# Shaping a minibinder against a RiboL-PSP-HEPN domain-containing protein

Our target is a RiboL-PSP-HEPN domain-containing protein, or possibly one domain of it: MPETKTHQRFRSRAEQLEMYLEAMDAAARVTFNMLGHKEHEGKNVDDALPIKCDNYTRLNHPVSHRSRVYNYCRSKNTLSAIVEVFGFFSEYMRDVLKEIYITNPMAVVGKSNKQLNLTFTDISKFVTLNELHKKMVDDVFRSIEDERSTIKLIDRILKDTGANISSADKGSVLPYLELRHLIIHNNSKVDRAFEDKYGALFSLKAGDKVPSKFNVADTAIEKIIPFIKKVDSEFIRLSLVSAI

We start from this 94-residue minibinder: SELNQVHNAIEKIIEEEVEETDETFKKKFEKHDKLLQKGKKVYEKELKKLRKNGTEKEIKKLERSFDEFLFGANLTYHDLELQYKEYQERKAAS

The site has two parts. The target's helices present Arg29, Phe32, the stretch from Ser64 to Arg74, and a patch around Asn215 and Asp218, all facing helix 3 of the binder. A target loop carrying Ser203, Asp208, Lys209 and Lys213 faces helix 1.

Every structure and binding outcome here is a computer prediction, and none is a measurement. Substitutions always refer to the binder, and we compare each design with the parent sequence, the best one so far.

## Around the target's Arg29, Phe32 and Ser203

We begin with p.Glu15Tyr and p.Asp67Trp, which together are predicted to destabilize the complex severely. In the parent sequence, Glu15 forms a salt bridge with the target's Lys209, and Asp67 forms one with its Arg29. Aromatic rings cannot supply those negative charges, which may be the trouble, but the new design has no reliable placement to inspect.

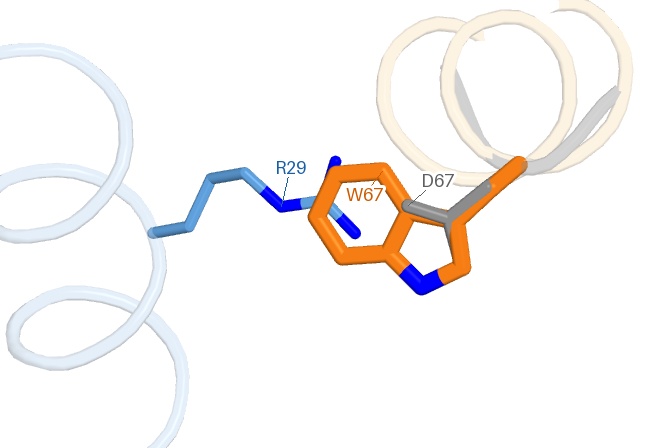
Here p.Asp67Trp is overlaid on the earlier pose beside target Arg29, with the old side chain gray, the new one orange and target residues blue. Dashes in these pictures mark polar contacts in a single prediction; some don't hold up in repeat predictions, and the text doesn't count them.

With p.Phe71Gly and p.His78Phe, the design ranks far lower. The binder's Phe71 lies against Arg29, Phe32 and Arg74 of the target, and its His78 also rests on Phe32. Glycine removes a broad packing surface and is a poor helix former. That is a plausible cause, although the pose is uncertain and we cannot separate the two substitutions.

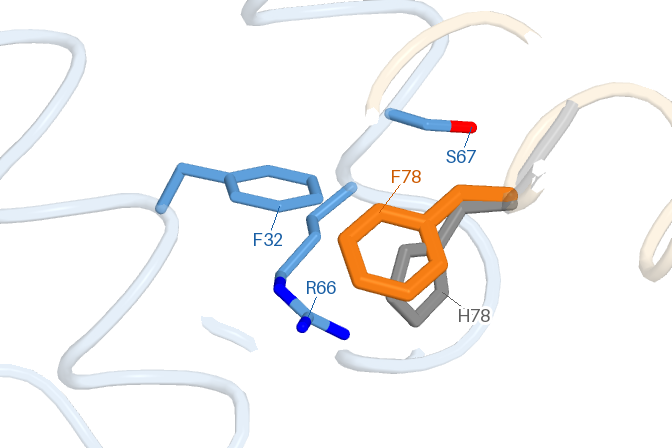
The p.His78Phe substitution is overlaid on the earlier pose, near target Phe32, Arg66 and Ser67.

Now take p.Gln5Ala and p.Glu11Asp. Predicted binding is improved. Alanine gives up the hydrogen bond from Gln5 to the target's Ser203, while Asp11 keeps the salt bridge to its Lys213. The binder's Glu68 also loses a hydrogen bond to the backbone of target Phe214. These contacts don't explain the gain, but the design becomes our parent sequence.

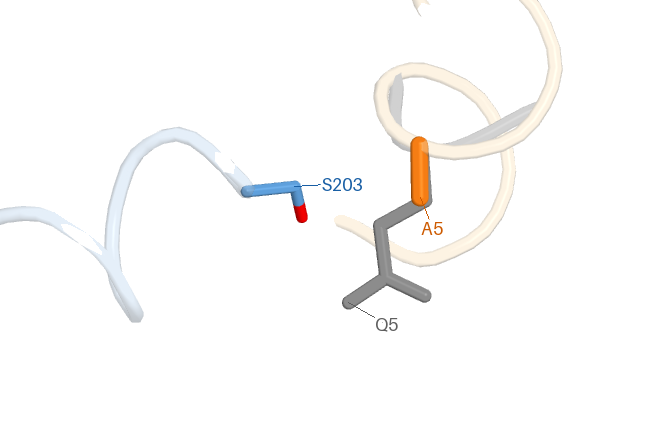
We see p.Gln5Ala beside target Ser203.

Combining p.Asp67Asn, p.Phe71Leu, p.Leu82Phe and p.Glu86Asp is predicted to impair binding greatly. The first removes the charge facing the target's Arg29, and the second shrinks the side chain on its Phe32. The others alter the binder's Leu82, which sits against target His65 and Arg68, and shorten the acid paired with that arginine. With no dependable pose, we cannot single out a cause.

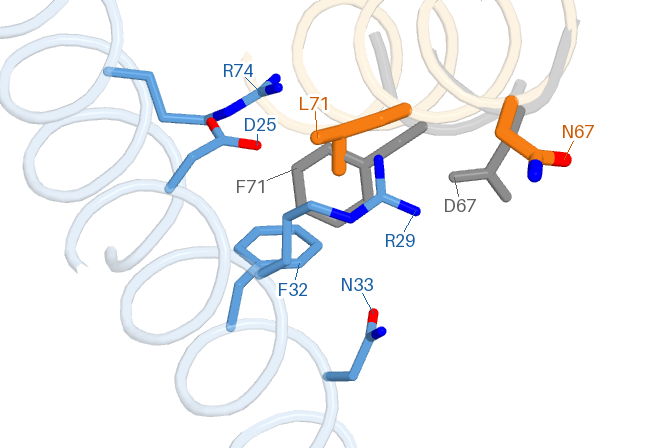
The p.Phe71Leu and p.Asp67Asn substitutions are overlaid on the earlier pose, among target Asp25, Arg29, Phe32, Asn33 and Arg74.

The pair p.Glu15Tyr and p.Phe71Gln ranks far worse. It removes the acid facing the target's Lys209 and trades the ring on its Phe32 for a polar amide. Either loss could matter, and again the binder finds no clear position.

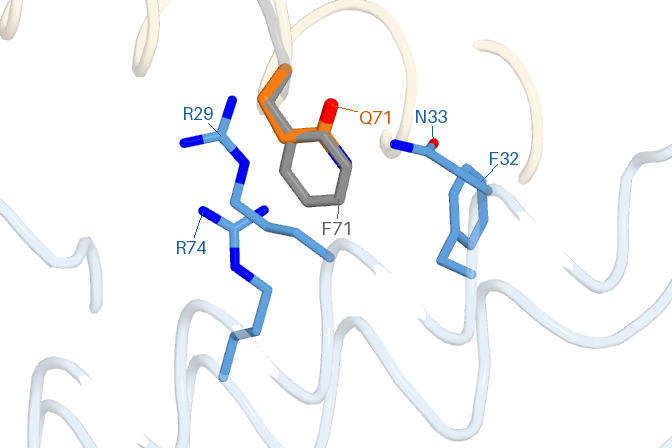
This view shows p.Phe71Gln with target Arg29, Phe32, Asn33 and Arg74.

For p.Asp67Ile with p.Lys85Thr, predicted binding is sharply reduced. Lys85 only grazes the target's Ser64, so the more obvious loss is the salt bridge from Asp67 to target Arg29. Both new residues are also beta-branched, which helices tend to disfavor. These remain guesses, since the placement is unreliable.

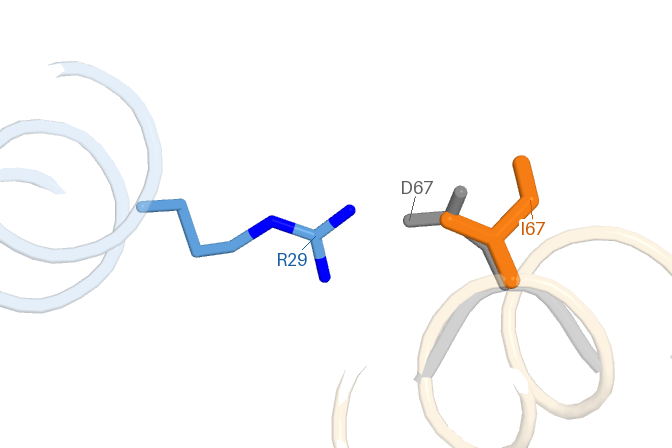
Here p.Asp67Ile is overlaid on the earlier pose, facing target Arg29.

## Around the target's Asn215 and Lys213

Next come p.Ser65Asp and p.Gly72Gln, which are predicted to stabilize the complex. The binder's Ser65 hardly reaches the target's Asn215, whereas Asp65 hydrogen-bonds to it. Gly72 has no lasting contact, but glutamine, whose amide both donates and accepts hydrogen bonds, engages target Asn71 and Arg74. The binder's Arg64 also gains a salt bridge to target Asp218. Filling unused positions with polar partners seems to help, and we carry both substitutions forward.

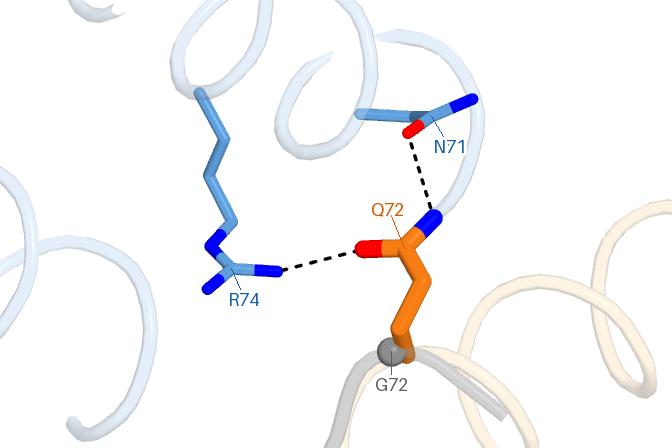
The p.Gly72Gln substitution appears with target Asn71 and Arg74.

A design with p.Arg64Leu and p.Glu86His ranks far lower. Leu64 makes a backbone hydrogen bond to the target's Asn215 but cannot pair with its Asp218. His86 gives up the salt bridge to target Arg68 and merely brushes His65. Meanwhile, the binder's Glu68 shifts from target Arg74 toward Lys213, Phe214 and Asn215. The new contacts apparently do not make up for the lost charge pairs.

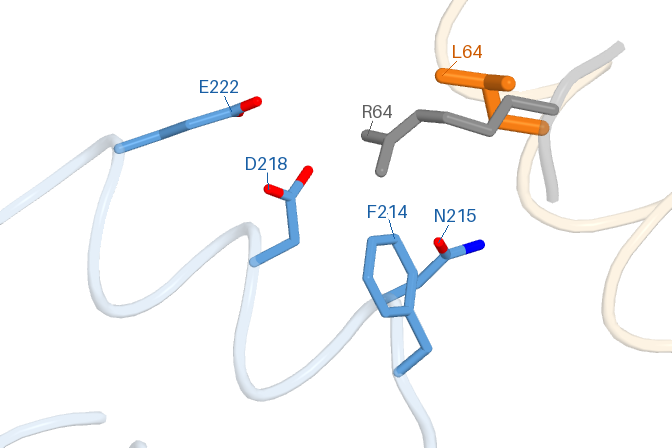
We see p.Arg64Leu among target Phe214, Asn215, Asp218 and Glu222.

Introducing p.Asn8Asp and p.Glu86Asp is predicted to impair binding strongly. Asn8 hydrogen-bonds to the target's Lys213 and to the backbone of its Phe202 and Ser203. Asp8 forms a salt bridge with that lysine but loses the backbone bonds, perhaps because a carboxylate has no hydrogen to donate. Asp86 still pairs with target Arg68. The contacts thus point toward position 8, though neither substitution is tested alone.

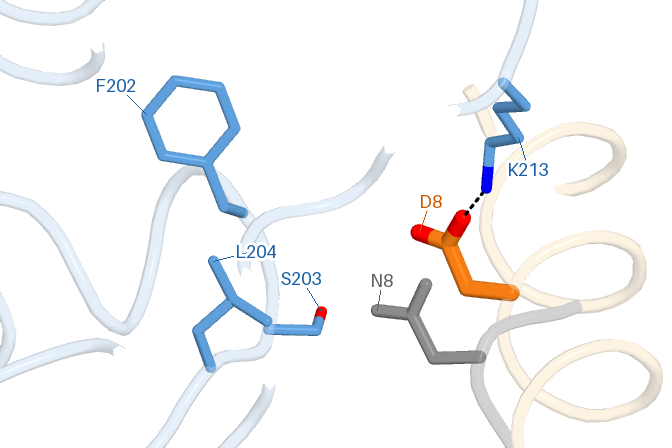
Here is p.Asn8Asp with target Phe202, Ser203, Leu204 and Lys213.

With p.Asn8Asp, p.Lys12Glu, p.Asp67Glu and p.Phe71Gln together, predicted binding is essentially unchanged. The binder, however, adopts a different pose. Asp8 pairs with the target's Lys213, and position 12 switches partners from target Asp208 to Lys209. Glu67 has no steady partner, and Gln71 only skims target Arg29 and Asn33. So Asp8 and Gln71 can be tolerated, possibly because the new arrangement compensates for them. We keep the parent sequence.

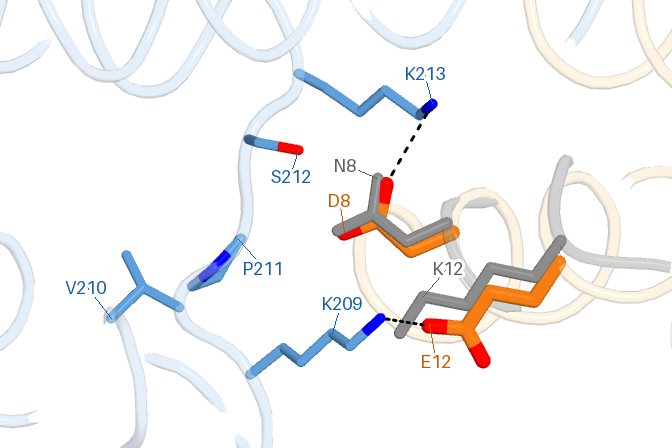
The p.Asn8Asp and p.Lys12Glu substitutions face target Lys209 through Lys213, with the old binder overlaid on the new pose.

## Along the binder's helix 3

The design carrying p.Lys61Arg and p.Asp79Gln ranks higher. In the parent sequence, Lys61 scarcely meets the target's Thr219. Arginine hydrogen-bonds to it and forms a salt bridge with target Glu222. At position 79, aspartate bonds to the target's Ser67 and the backbone of its Arg68, while glutamine bonds to Ser67 through its own backbone and reaches target Asn71. Longer polar side chains may suit both spots, and this is our new parent sequence.

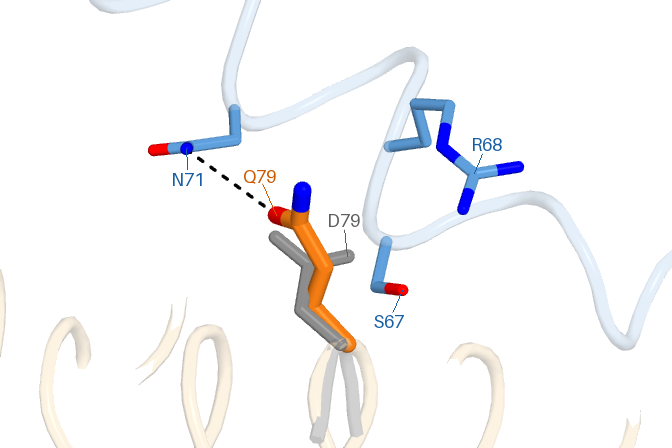
This view shows p.Asp79Gln with target Ser67, Arg68 and Asn71.

Together, p.Ile14Leu and p.Phe71Asp are predicted to destabilize the complex markedly. Position 14 has little contact before or after. Asp71 forms salt bridges with the target's Arg29 and Arg74, and the binder's Asp11 gains one with target Lys213. But the packing on target Phe32 disappears, as do the hydrogen bonds of the binder's Gln72 and the bond from Gln79 to target Ser67. Charge pairing seems a poor replacement for a ring here.

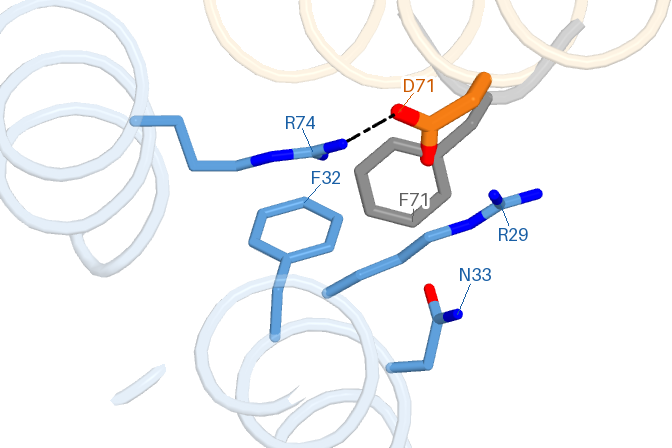
We see p.Phe71Asp among target Arg29, Phe32, Asn33 and Arg74.

For p.Arg64Glu, p.Leu82Glu, p.Lys85Ser and p.Glu86Tyr, predicted binding is greatly reduced. The binder's Arg64 pairs with the target's Asp218 and Glu222 and hydrogen-bonds to its Thr219. Glutamate loses all of that and brings a like charge to an acidic patch. Glu82 and Tyr86 find hydrogen bonds to target Ser67 and His65, respectively, but both let go of target Arg68, while Ser85 stays marginal. Once more, lost salt bridges are a likely explanation.

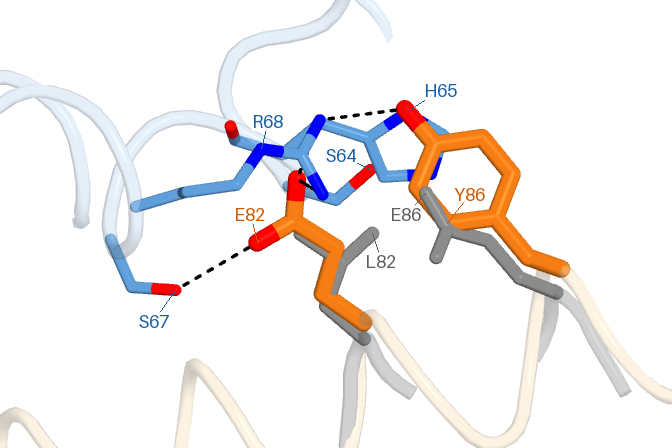
The p.Leu82Glu and p.Glu86Tyr substitutions appear with target Ser64, His65, Ser67 and Arg68.

## The target's Lys213 and Phe32

Now consider p.Asp11Leu and p.Leu75Val, which are predicted to improve binding. By this point Asp11 has little contact with the target's Lys213. Leucine packs against it, probably using the lysine's hydrocarbon stem. Val75 stays on target Phe32 and exchanges Asn71 for Ser67 and Tyr70. The binder's Phe71 likewise trades target Arg74 for Tyr70, and its Asn4 and Lys12 gain contacts with the loop. The nonpolar surfaces may simply fit better, and both substitutions stay.

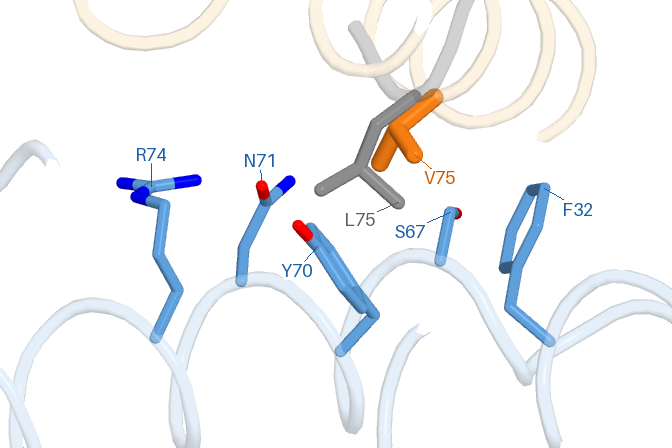
Here is p.Leu75Val with target Phe32, Ser67, Tyr70, Asn71 and Arg74.

With p.Asn4Asp, p.Ile14Val, p.His32Asn and p.His78Gln, the design ranks better. Asn4 hydrogen-bonds to the target's Lys213 and the backbone of its Phe202, and Asp4 replaces these bonds with a salt bridge to the lysine. Gln78 rests on target Phe32 just as histidine does, and binder positions 14 and 32 make no steady contact. The salt bridge is the most visible candidate for the gain, but we cannot isolate it. All four are retained.

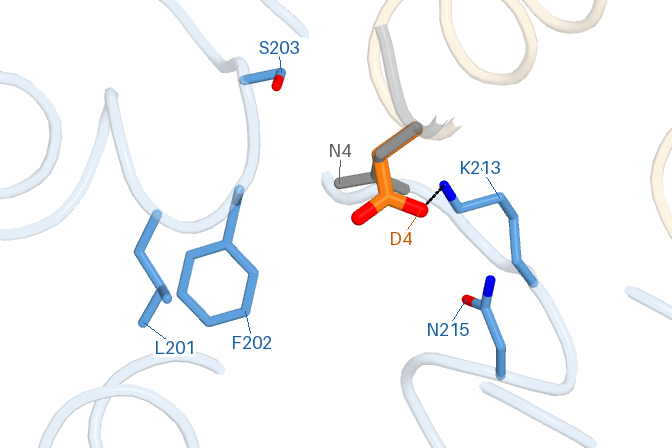
We see p.Asn4Asp with target Leu201, Phe202, Ser203, Lys213 and Asn215.

## What this target wants

That design is the best overall. It ranks far higher than the start, and its interface is predicted with confidence: SELDAVHNAILKIVEEEVEETDETFKKKFEKNDKLLQKGKKVYEKELKKLRKNGTEKEIKRLERDFDEFLFQANVTYQQLELQYKEYQERKAAS

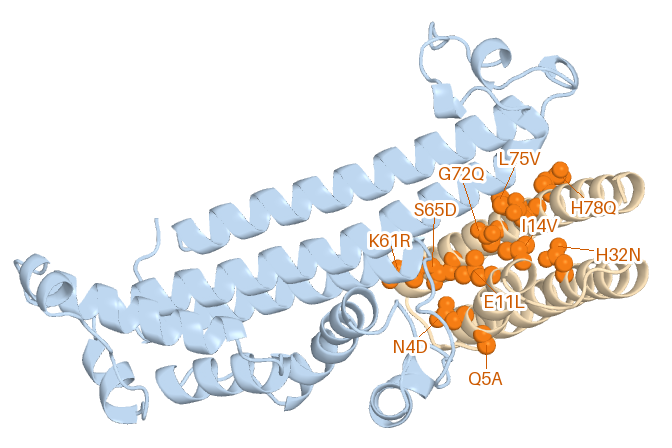
The whole final complex has the target in pale blue and the binder in pale orange, with side chains that differ from the start as orange spheres.

The predictions favor a nonpolar center on helix 3, with the binder's Phe71 and Val75 against the target's Phe32 and Tyr70. Beside it, they favor glutamines at binder positions 72 and 79, hydrogen-bonding to the target helix that runs from Ser67 to Arg74, and Leu82 against target His65 and Arg68.

Around that center, they favor complementary charges. The binder's Asp67 and Glu86 meet target Arg29 and Arg68, and its Arg61 and Arg64 meet target Glu222 and Asp218. Nearby, the binder's Asp65 and Glu68 engage target Asn215.

On helix 1, the favored arrangement surrounds the target's Lys213 with an acid at position 4, an amide at 8 that also bonds to the loop backbone, and a leucine at 11. The binder's Lys12 pairs with target Asp208.

Within this pose, the predictions argue against replacing the ring at binder position 71, removing the charge at 64, 67 or 86, or turning Asn8 into an acid. Because every substitution comes with others, these are patterns across designs, and no single residue's contribution is established.